# A minibinder against the C-terminal strand of HypA

The binder covers a surface of the bacterial hydrogenase maturation factor HypA made of a β-strand, its acidic C-terminal tail, and a neighbouring stretch where a helix runs into a loop.

Target sequence: MHELYIAQSIISSVKKSLPNNVTADQVTHVRVEAGQLDAVVDETLIFLFDAIKAESGLSAATLTVEIIPVRCRCKACAHEFTLDLPIFLCPQCGSGDVDLLQGRGIRLTGIKADVEED

Starting minibinder, 84 residues: MRRRRRRRRRRIWIFFKPGGIVEIVFENENGNTAMMRFDLEDEYGEFLEADDFDDEEWEEYFRLFRKILKNLIKQYKEEKEKEQ

Modelled complex:
Amino acid sequence: MHELYIAQSIISSVKKSLPNNVTADQVTHVRVEAGQLDAVVDETLIFLFDAIKAESGLSAATLTVEIIPVRCRCKACAHEFTLDLPIFLCPQCGSGDVDLLQGRGIRLTGIKADVEED
Amino acid sequence: MRRRRRRRRRRIWIFFKPGGIVEIVFENENGNTAMMRFDLEDEYGEFLEADDFDDEEWEEYFRLFRKILKNLIKQYKEEKEKEQ
């Protein structure tokens, strides 16, 4: 997955989420979750976000990225487990028939902004 | 446009939770907060926590909450339609 495209998508999502009385230059913090399976290098994503944010008016915004670990449930024995590596085998019964519960996807999870006093 | 009656710096957090849940926190310059949790699918919400605010602060916060929620509900429903 290309981090520049992700950074552009985050900026678009932030701007779509702002109410009419909050402008992009009032945004101070943006929080994003990235699934472990998306293999995002958080430092690269933050660097690219910082490089392009001014063109969209988000000059004051700081991006924070949280990597969400993979969590699975075995279909054979219902055991729930996490993974350090993307090896989808149940550690309890050895089955490869597992459901992915989390650990994929990029989500905008928070926006902080200063609001105008009036 | 409205004229400022008393200058106050205020902050807002919007937290996006799974299942169409949002939490919106307002903070005034003194660190006093009000937090609302809202279900975008059911369009229902409640305040989880609120410090003491005067009536003018409450009026402004309710007005701002309404503006934020209107946009978020619209976007949520548009995104749900695209997933169909």

All structures here are computed, and every statement about binding rests on a prediction of the interface rather than on a measurement.

At the start, the binder's first strand pairs with the target strand, with backbone hydrogen bonds from binder R10, I12, I14 and F16 to target V115, A113, I111 and T109, respectively. The binder's helix lies against target K16, S17, P19 and N21. Each round makes substitutions in the parent sequence, meaning the best design so far.

## The paired strands and the helix beside them

Round 1 introduces W13Y+L64F+N71S. In the parent sequence, W13 rests against target H29, I111 and K112, L64 against target V115, and N71 against target P19. Predicted affinity is higher, and all three substitutions are carried forward. Y13 keeps the K112 contact and F64 stays on V115, while S71 touches target P19 and N20 and hydrogen-bonds to the N20 backbone. A short hydroxyl side chain may suit this loop, although its contribution is not isolated.

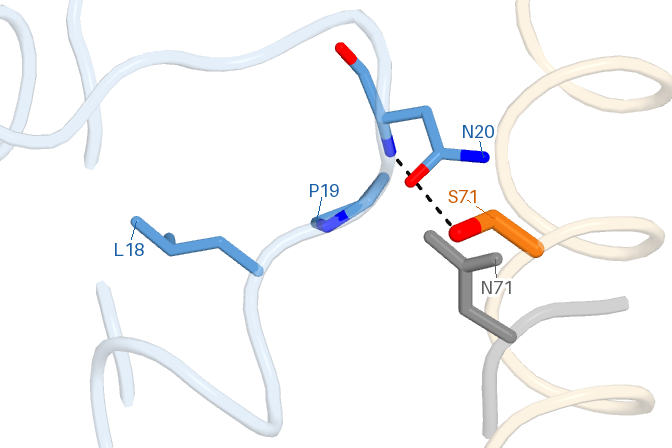
Binder N71S beside target L18, P19 and N20, with the old side chain in gray, the new one in orange and target residues in blue. In every panel, a dashed line is a polar contact in that particular model; a bond that most other predictions lack is treated as absent in the text.

In round 2, R9M+I12W+F64M alters an arginine salt-bridged to target D114, an isoleucine against target A113 and a phenylalanine against target V115. Predicted affinity is far lower. The binder cannot be placed reliably, so any explanation is tentative: tryptophan may be too bulky for the strand pairing, and methionine cannot form the salt bridge.

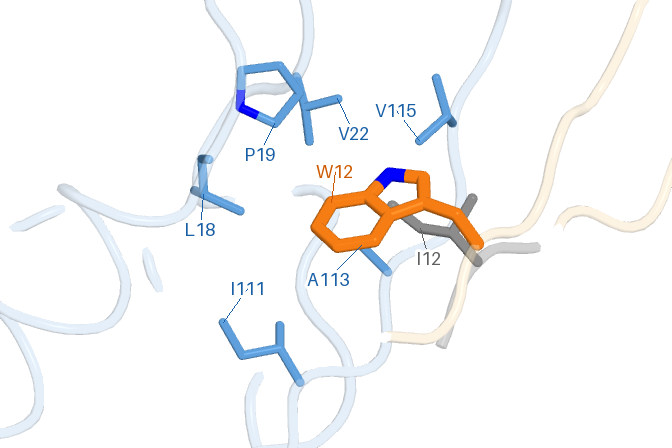
Binder I12W with target L18, P19, V22, I111, A113 and V115.

Round 3 tests R7I+R9K+I68L, where R7 grazes target E117, R9 pairs with target D114 and I68 contacts target P19. The variant has lower predicted affinity. No dependable model of the complex emerges, so contacts cannot show which substitution is responsible.

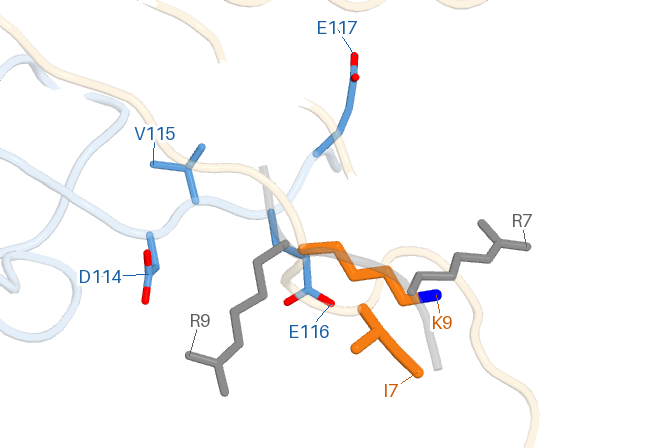
Binder R9K and R7I with target D114 through E117.

Round 4 makes I14W+F16H. Besides pairing with the target backbone, I14 touches target P19, and F16 lies among target S17, L108, T109 and I111. Predicted affinity falls far below that of the parent sequence, and the binding geometry is uncertain. Crowding by tryptophan, or a more polar ring in a largely nonpolar site, could be the cause.

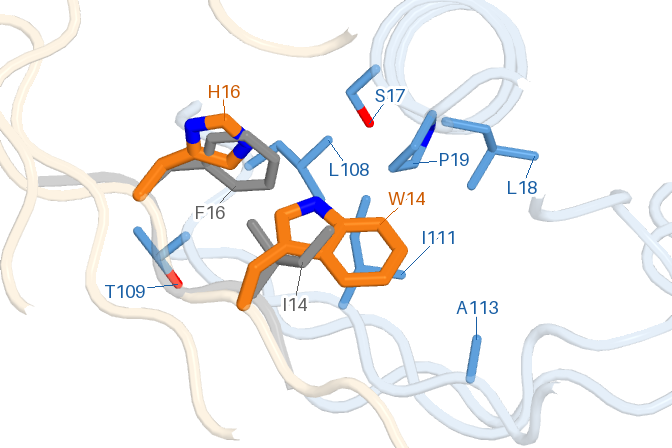
Binder I14W and F16H with target S17, L18, P19, L108, T109, I111 and A113.

Round 5 combines R11A+F16L+F64L. Binder R11 forms a salt bridge with target D114 but also sits near the positive target K112; F16 and F64 occupy the sites just described. Predicted affinity is about unchanged, and the parent sequence stays. A11 makes little contact, L16 keeps target L108 and T109 but loses S17 and I111, and L64 still meets V115. The changes may each be harmless, or relief of charge repulsion may offset lost packing.

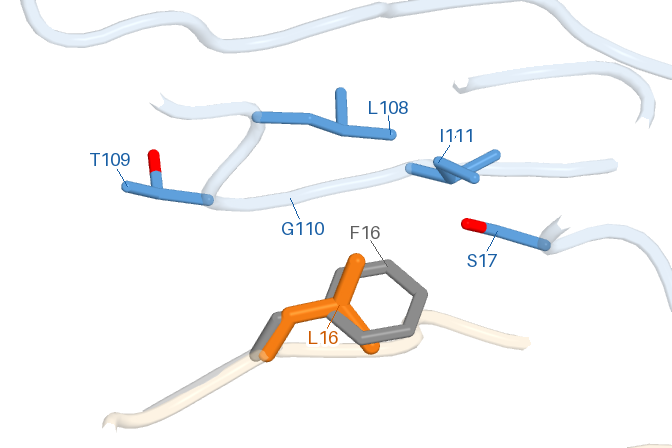
Binder F16L with target S17 and L108 through I111.

In round 6, R11S+F15D+E60R replaces the same arginine near target K112 and D114, a phenylalanine that skims target T109 and G110, and a glutamate without a stable target contact. Predicted affinity is far higher, and this becomes the parent sequence. The new side chains touch the target only lightly, R60 near E117 and D118, while binder Y13 gains contact with target G110 and I111. These contacts hardly explain so large a gain. Electrostatics might, since a positive charge leaves the vicinity of K112 and another replaces a negative charge near the acidic tail.

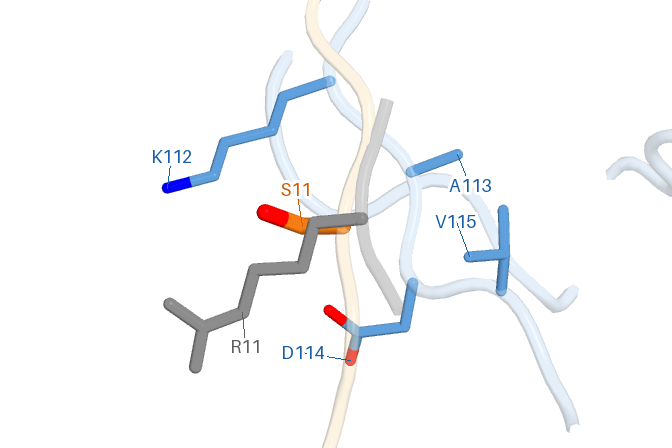
Binder R11S with target K112 through V115.

## Around target V115 and the P19 loop

Round 7 applies I12V+F64M to residues that both lean on target V115. There is no appreciable change in predicted affinity, and neither substitution is kept. V12 and M64 both still reach V115, and the backbone bond to target A113 survives, suggesting some latitude among nonpolar side chains of moderate size.

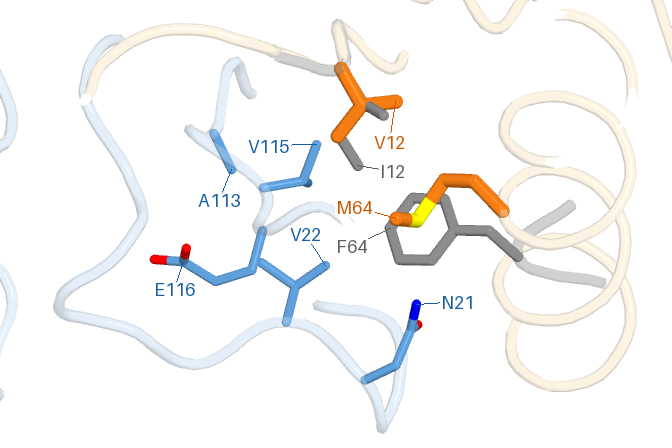
Binder I12V and F64M with target N21, V22, A113, V115 and E116.

Round 8 brings R9Q+F64L+L72K, at positions that contact target D114, V115 and P19, respectively. The result is a far lower predicted affinity. Q9 loses the salt bridge, L64 shifts to target N21, and K72 hydrogen-bonds to the backbone of target S17. New polar links from binder S11 to target D114 and from binder D15 to target R31 do not compensate. Since F64L appeared tolerable in round 5, the charge removed at position 9 or added at 72 is the likelier cause.

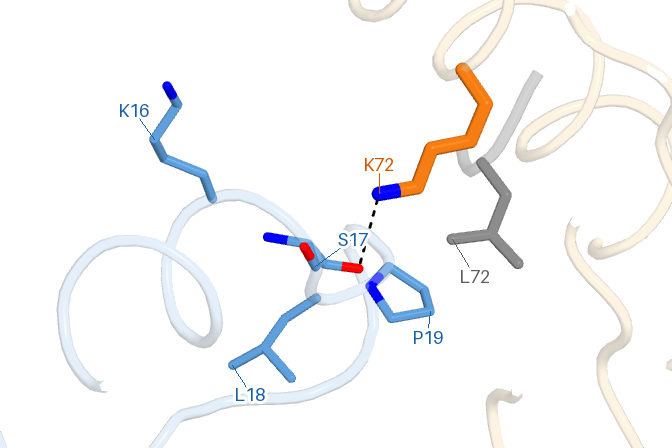
Binder L72K with target K16 through P19.

Round 9 tries Y61R+I68V. Binder Y61 has no persistent target contact, and I68 sits against target P19. Predicted affinity comes out higher, and both substitutions enter the parent sequence. V68 retains P19, while R61 forms a salt bridge with target E117. Elsewhere, binder R7 gains a salt bridge to target D118, R8 a backbone hydrogen bond to E117, and S11 a hydrogen bond to D114. A better-held acidic tail is a plausible reason, though the smaller valine may contribute too.

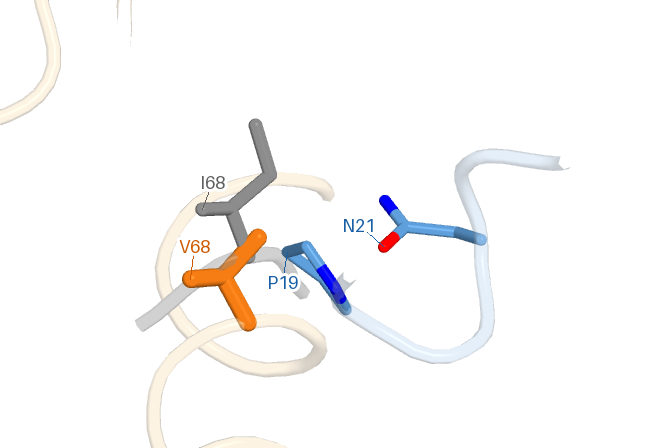
Binder I68V with target P19 and N21.

## Along the target strand, from R107 to the acidic tail

In round 10, R9T+F16Y+P18Y changes both ends of the binder strand. R9 now bridges target D114 and E116, F16 covers target S17 and L108 through I111, and P18 brushes target R107. Predicted affinity is lower. Y16 hydrogen-bonds to the S17 backbone but loses L108, Y18 lies against R107 and hydrogen-bonds to it, and T9 makes only faint contact. The added bonds apparently do not repay the losses, which include the salt bridges of binder R9 and D15.

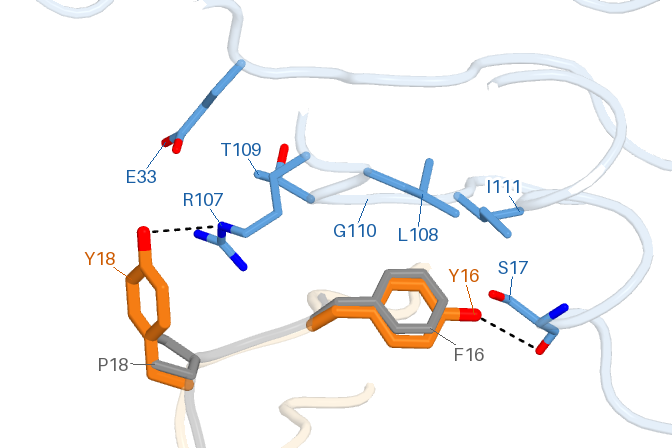
Binder F16Y and P18Y with target S17, E33 and R107 through I111.

Round 11 makes R10L+D42T+V68I. R10 lies along target V115 and forms a salt bridge with E117, D42 has no lasting target contact, and V68 touches target P19. Here predicted affinity drops below that of the parent sequence. L10 preserves the backbone bond and contact with V115 but gives up E117, T42 remains unengaged, and I68 keeps P19. The missing charge pair is a likely cost.

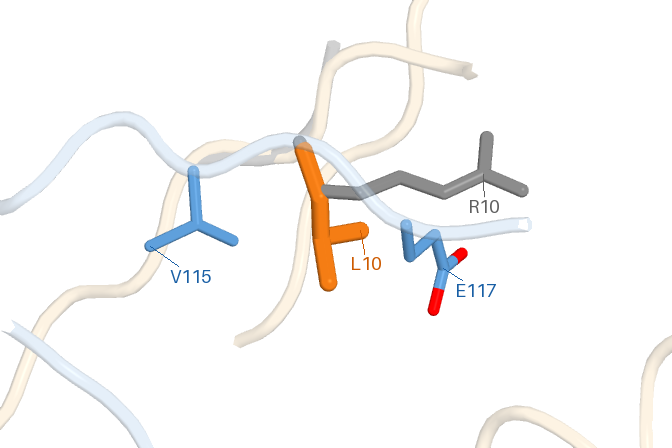
Binder R10L with target V115 and E117.

Round 12, R7P+R10I+V68I, revisits those contacts at positions 10 and 68 and also replaces R7, which forms salt bridges with target E116 and D118 and bonds to the E116 backbone. Lower predicted affinity follows. I10 still touches V115 and E117, and I68 touches P19, but P7 scarcely reaches the target. Nonpolar contact seems a poor replacement for charge pairing, although V68I could share the blame in both rounds.

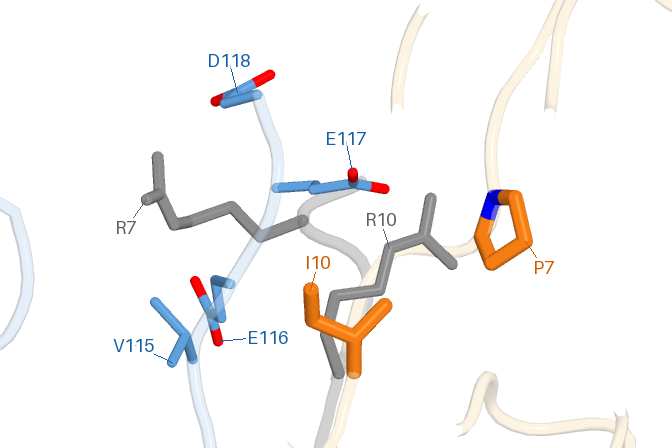
Binder R10I and R7P with target V115 through D118.

Round 13 tests Y13F+R60L+R61Q. Y13 contacts target K112, R60 touches target E117 and bonds to the D118 backbone, and R61 pairs with E117. The predicted affinity of this variant is lower. F13 spreads over target R31, G110, I111 and K112, but L60 keeps only its E117 contact, Q61 disengages, and binder R8 loses its backbone bond. A looser hold on the tail probably outweighs the broader aromatic contact.

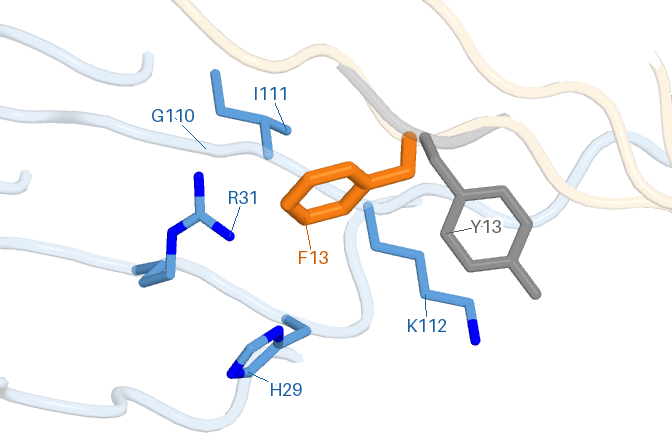
Binder Y13F with target H29, R31, G110, I111 and K112.

In round 14, F16L+L72I replaces the ring lying between target S17 and the strand, together with a leucine in glancing contact with target S17 and P19. Predicted affinity is far lower, and no trustworthy arrangement of the complex is found. Because F16L was part of a neutral combination in round 5, either its cost was masked there, it matters more in this parent sequence, or the β-branched I72 sits poorly in the helix.

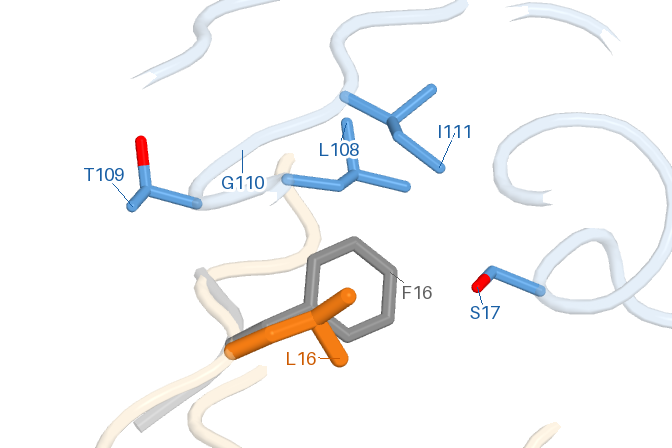
Binder F16L beside target S17, L108, T109, G110 and I111.

## The binder's N-terminal arginines and their partners

Round 15 introduces R7Q+D15T+S71E. R7 engages target E116 and D118, D15 forms a salt bridge with target R31, and S71 touches target P19 and bonds to the N20 backbone. This lowers predicted affinity. Q7 still touches E116 but has no salt bridges, and T15 and E71 make only marginal contact. Polar interactions vanish at each site, and any of these losses could matter.

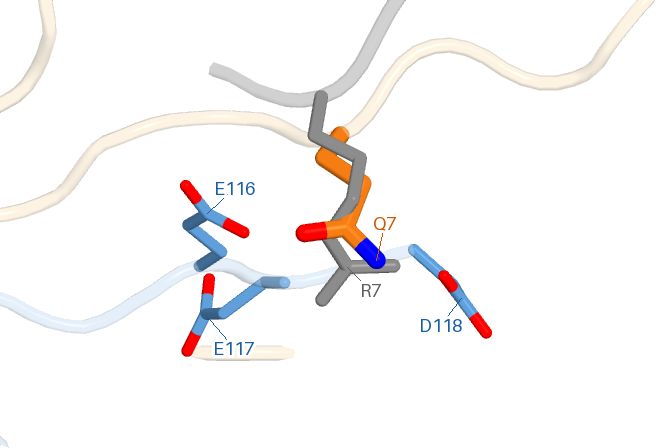
Binder R7Q with target E116, E117 and D118.

Round 16 applies R7P+R8Q+I12V to the arginine that holds target E116 and D118, its neighbour bonded to the backbone of target E117, and the isoleucine on target V115. Predicted affinity ends up far lower. P7 leaves the target, Q8 loses the backbone bond, and V12 rests on A113 instead. As I12V seemed tolerated in round 7, release of the tail is the more plausible explanation.

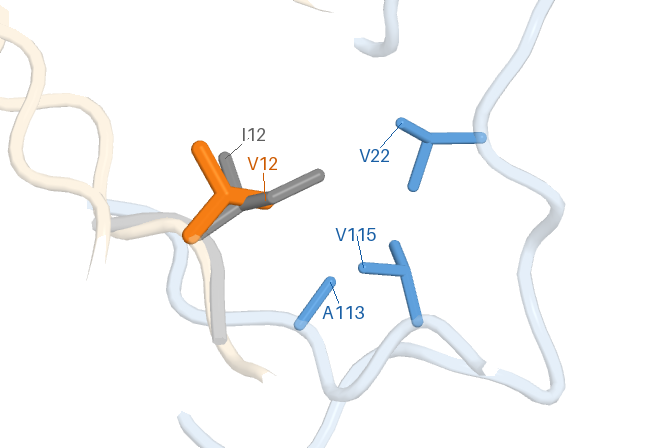
Binder I12V with target V22, A113 and V115.

Round 17 makes R6Y+R7Y+R9Q. R6 only brushes target E117 and D118, whereas R7 and R9 together form salt bridges with target D114, E116 and D118. Relative to the parent sequence, predicted affinity is far lower. Y6 finds no stable partner, Y7 lies against E116, and Q9 just grazes V115. Neutral side chains appear unable to complement this cluster of carboxylates.

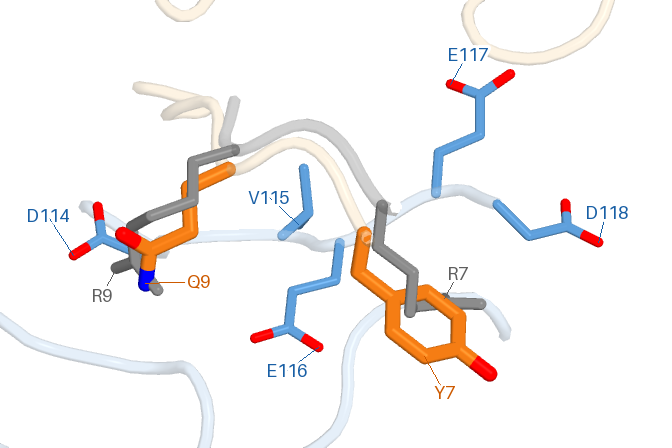
Binder R7Y and R9Q with target D114 through D118.

## The interface as a whole

The best design is that of round 9, which carries R11S+W13Y+F15D+E60R+Y61R+L64F+I68V+N71S. Its predicted affinity is far higher than that of the starting design, and its interface is modelled with confidence.

Final sequence: MRRRRRRRRRSIYIDFKPGGIVEIVFENENGNTAMMRFDLEDEYGEFLEADDFDDEEWERRFRFFRKVLKSLIKQYKEEKEKEQ

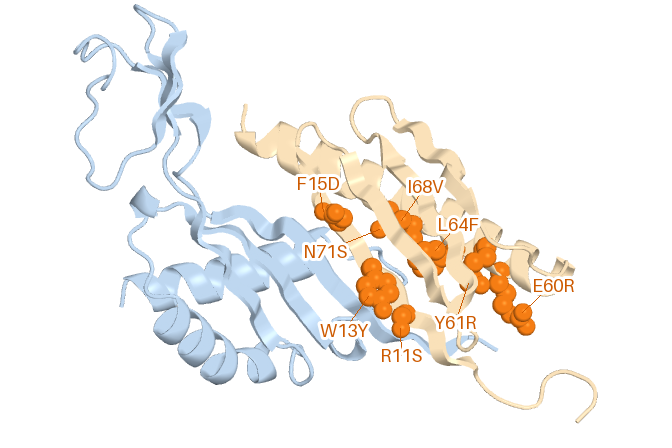
The whole final complex, with the target in pale blue, the binder in pale orange and side chains that differ from the start as orange spheres.

Because substitutions always come in groups, preferences at single positions are inferences. The predictions favor a binder strand that pairs through positions 8, 10, 12, 14 and 16 with the target backbone from E117 to T109. They favor moderate aliphatic side chains at binder positions 12 and 14, and phenylalanine at 16 against target S17, L108 and I111. Near the target's P19 loop, the favored helix has valine at 68, a serine at 71 that bonds to the backbone, and leucine at 72, while position 64 accepts several nonpolar residues.

The most consistent predicted preference is for arginine at binder positions 7, 9, 10, 60 and 61, facing target D114, E116, E117 and D118. Position 11, close to target K112, appears better small and neutral, and aspartate at 15 can pair with target R31. The predictions argue against tryptophan at 12 or 14, polar rings at 16, and above all the exchange of arginines that hold the acidic tail for uncharged residues.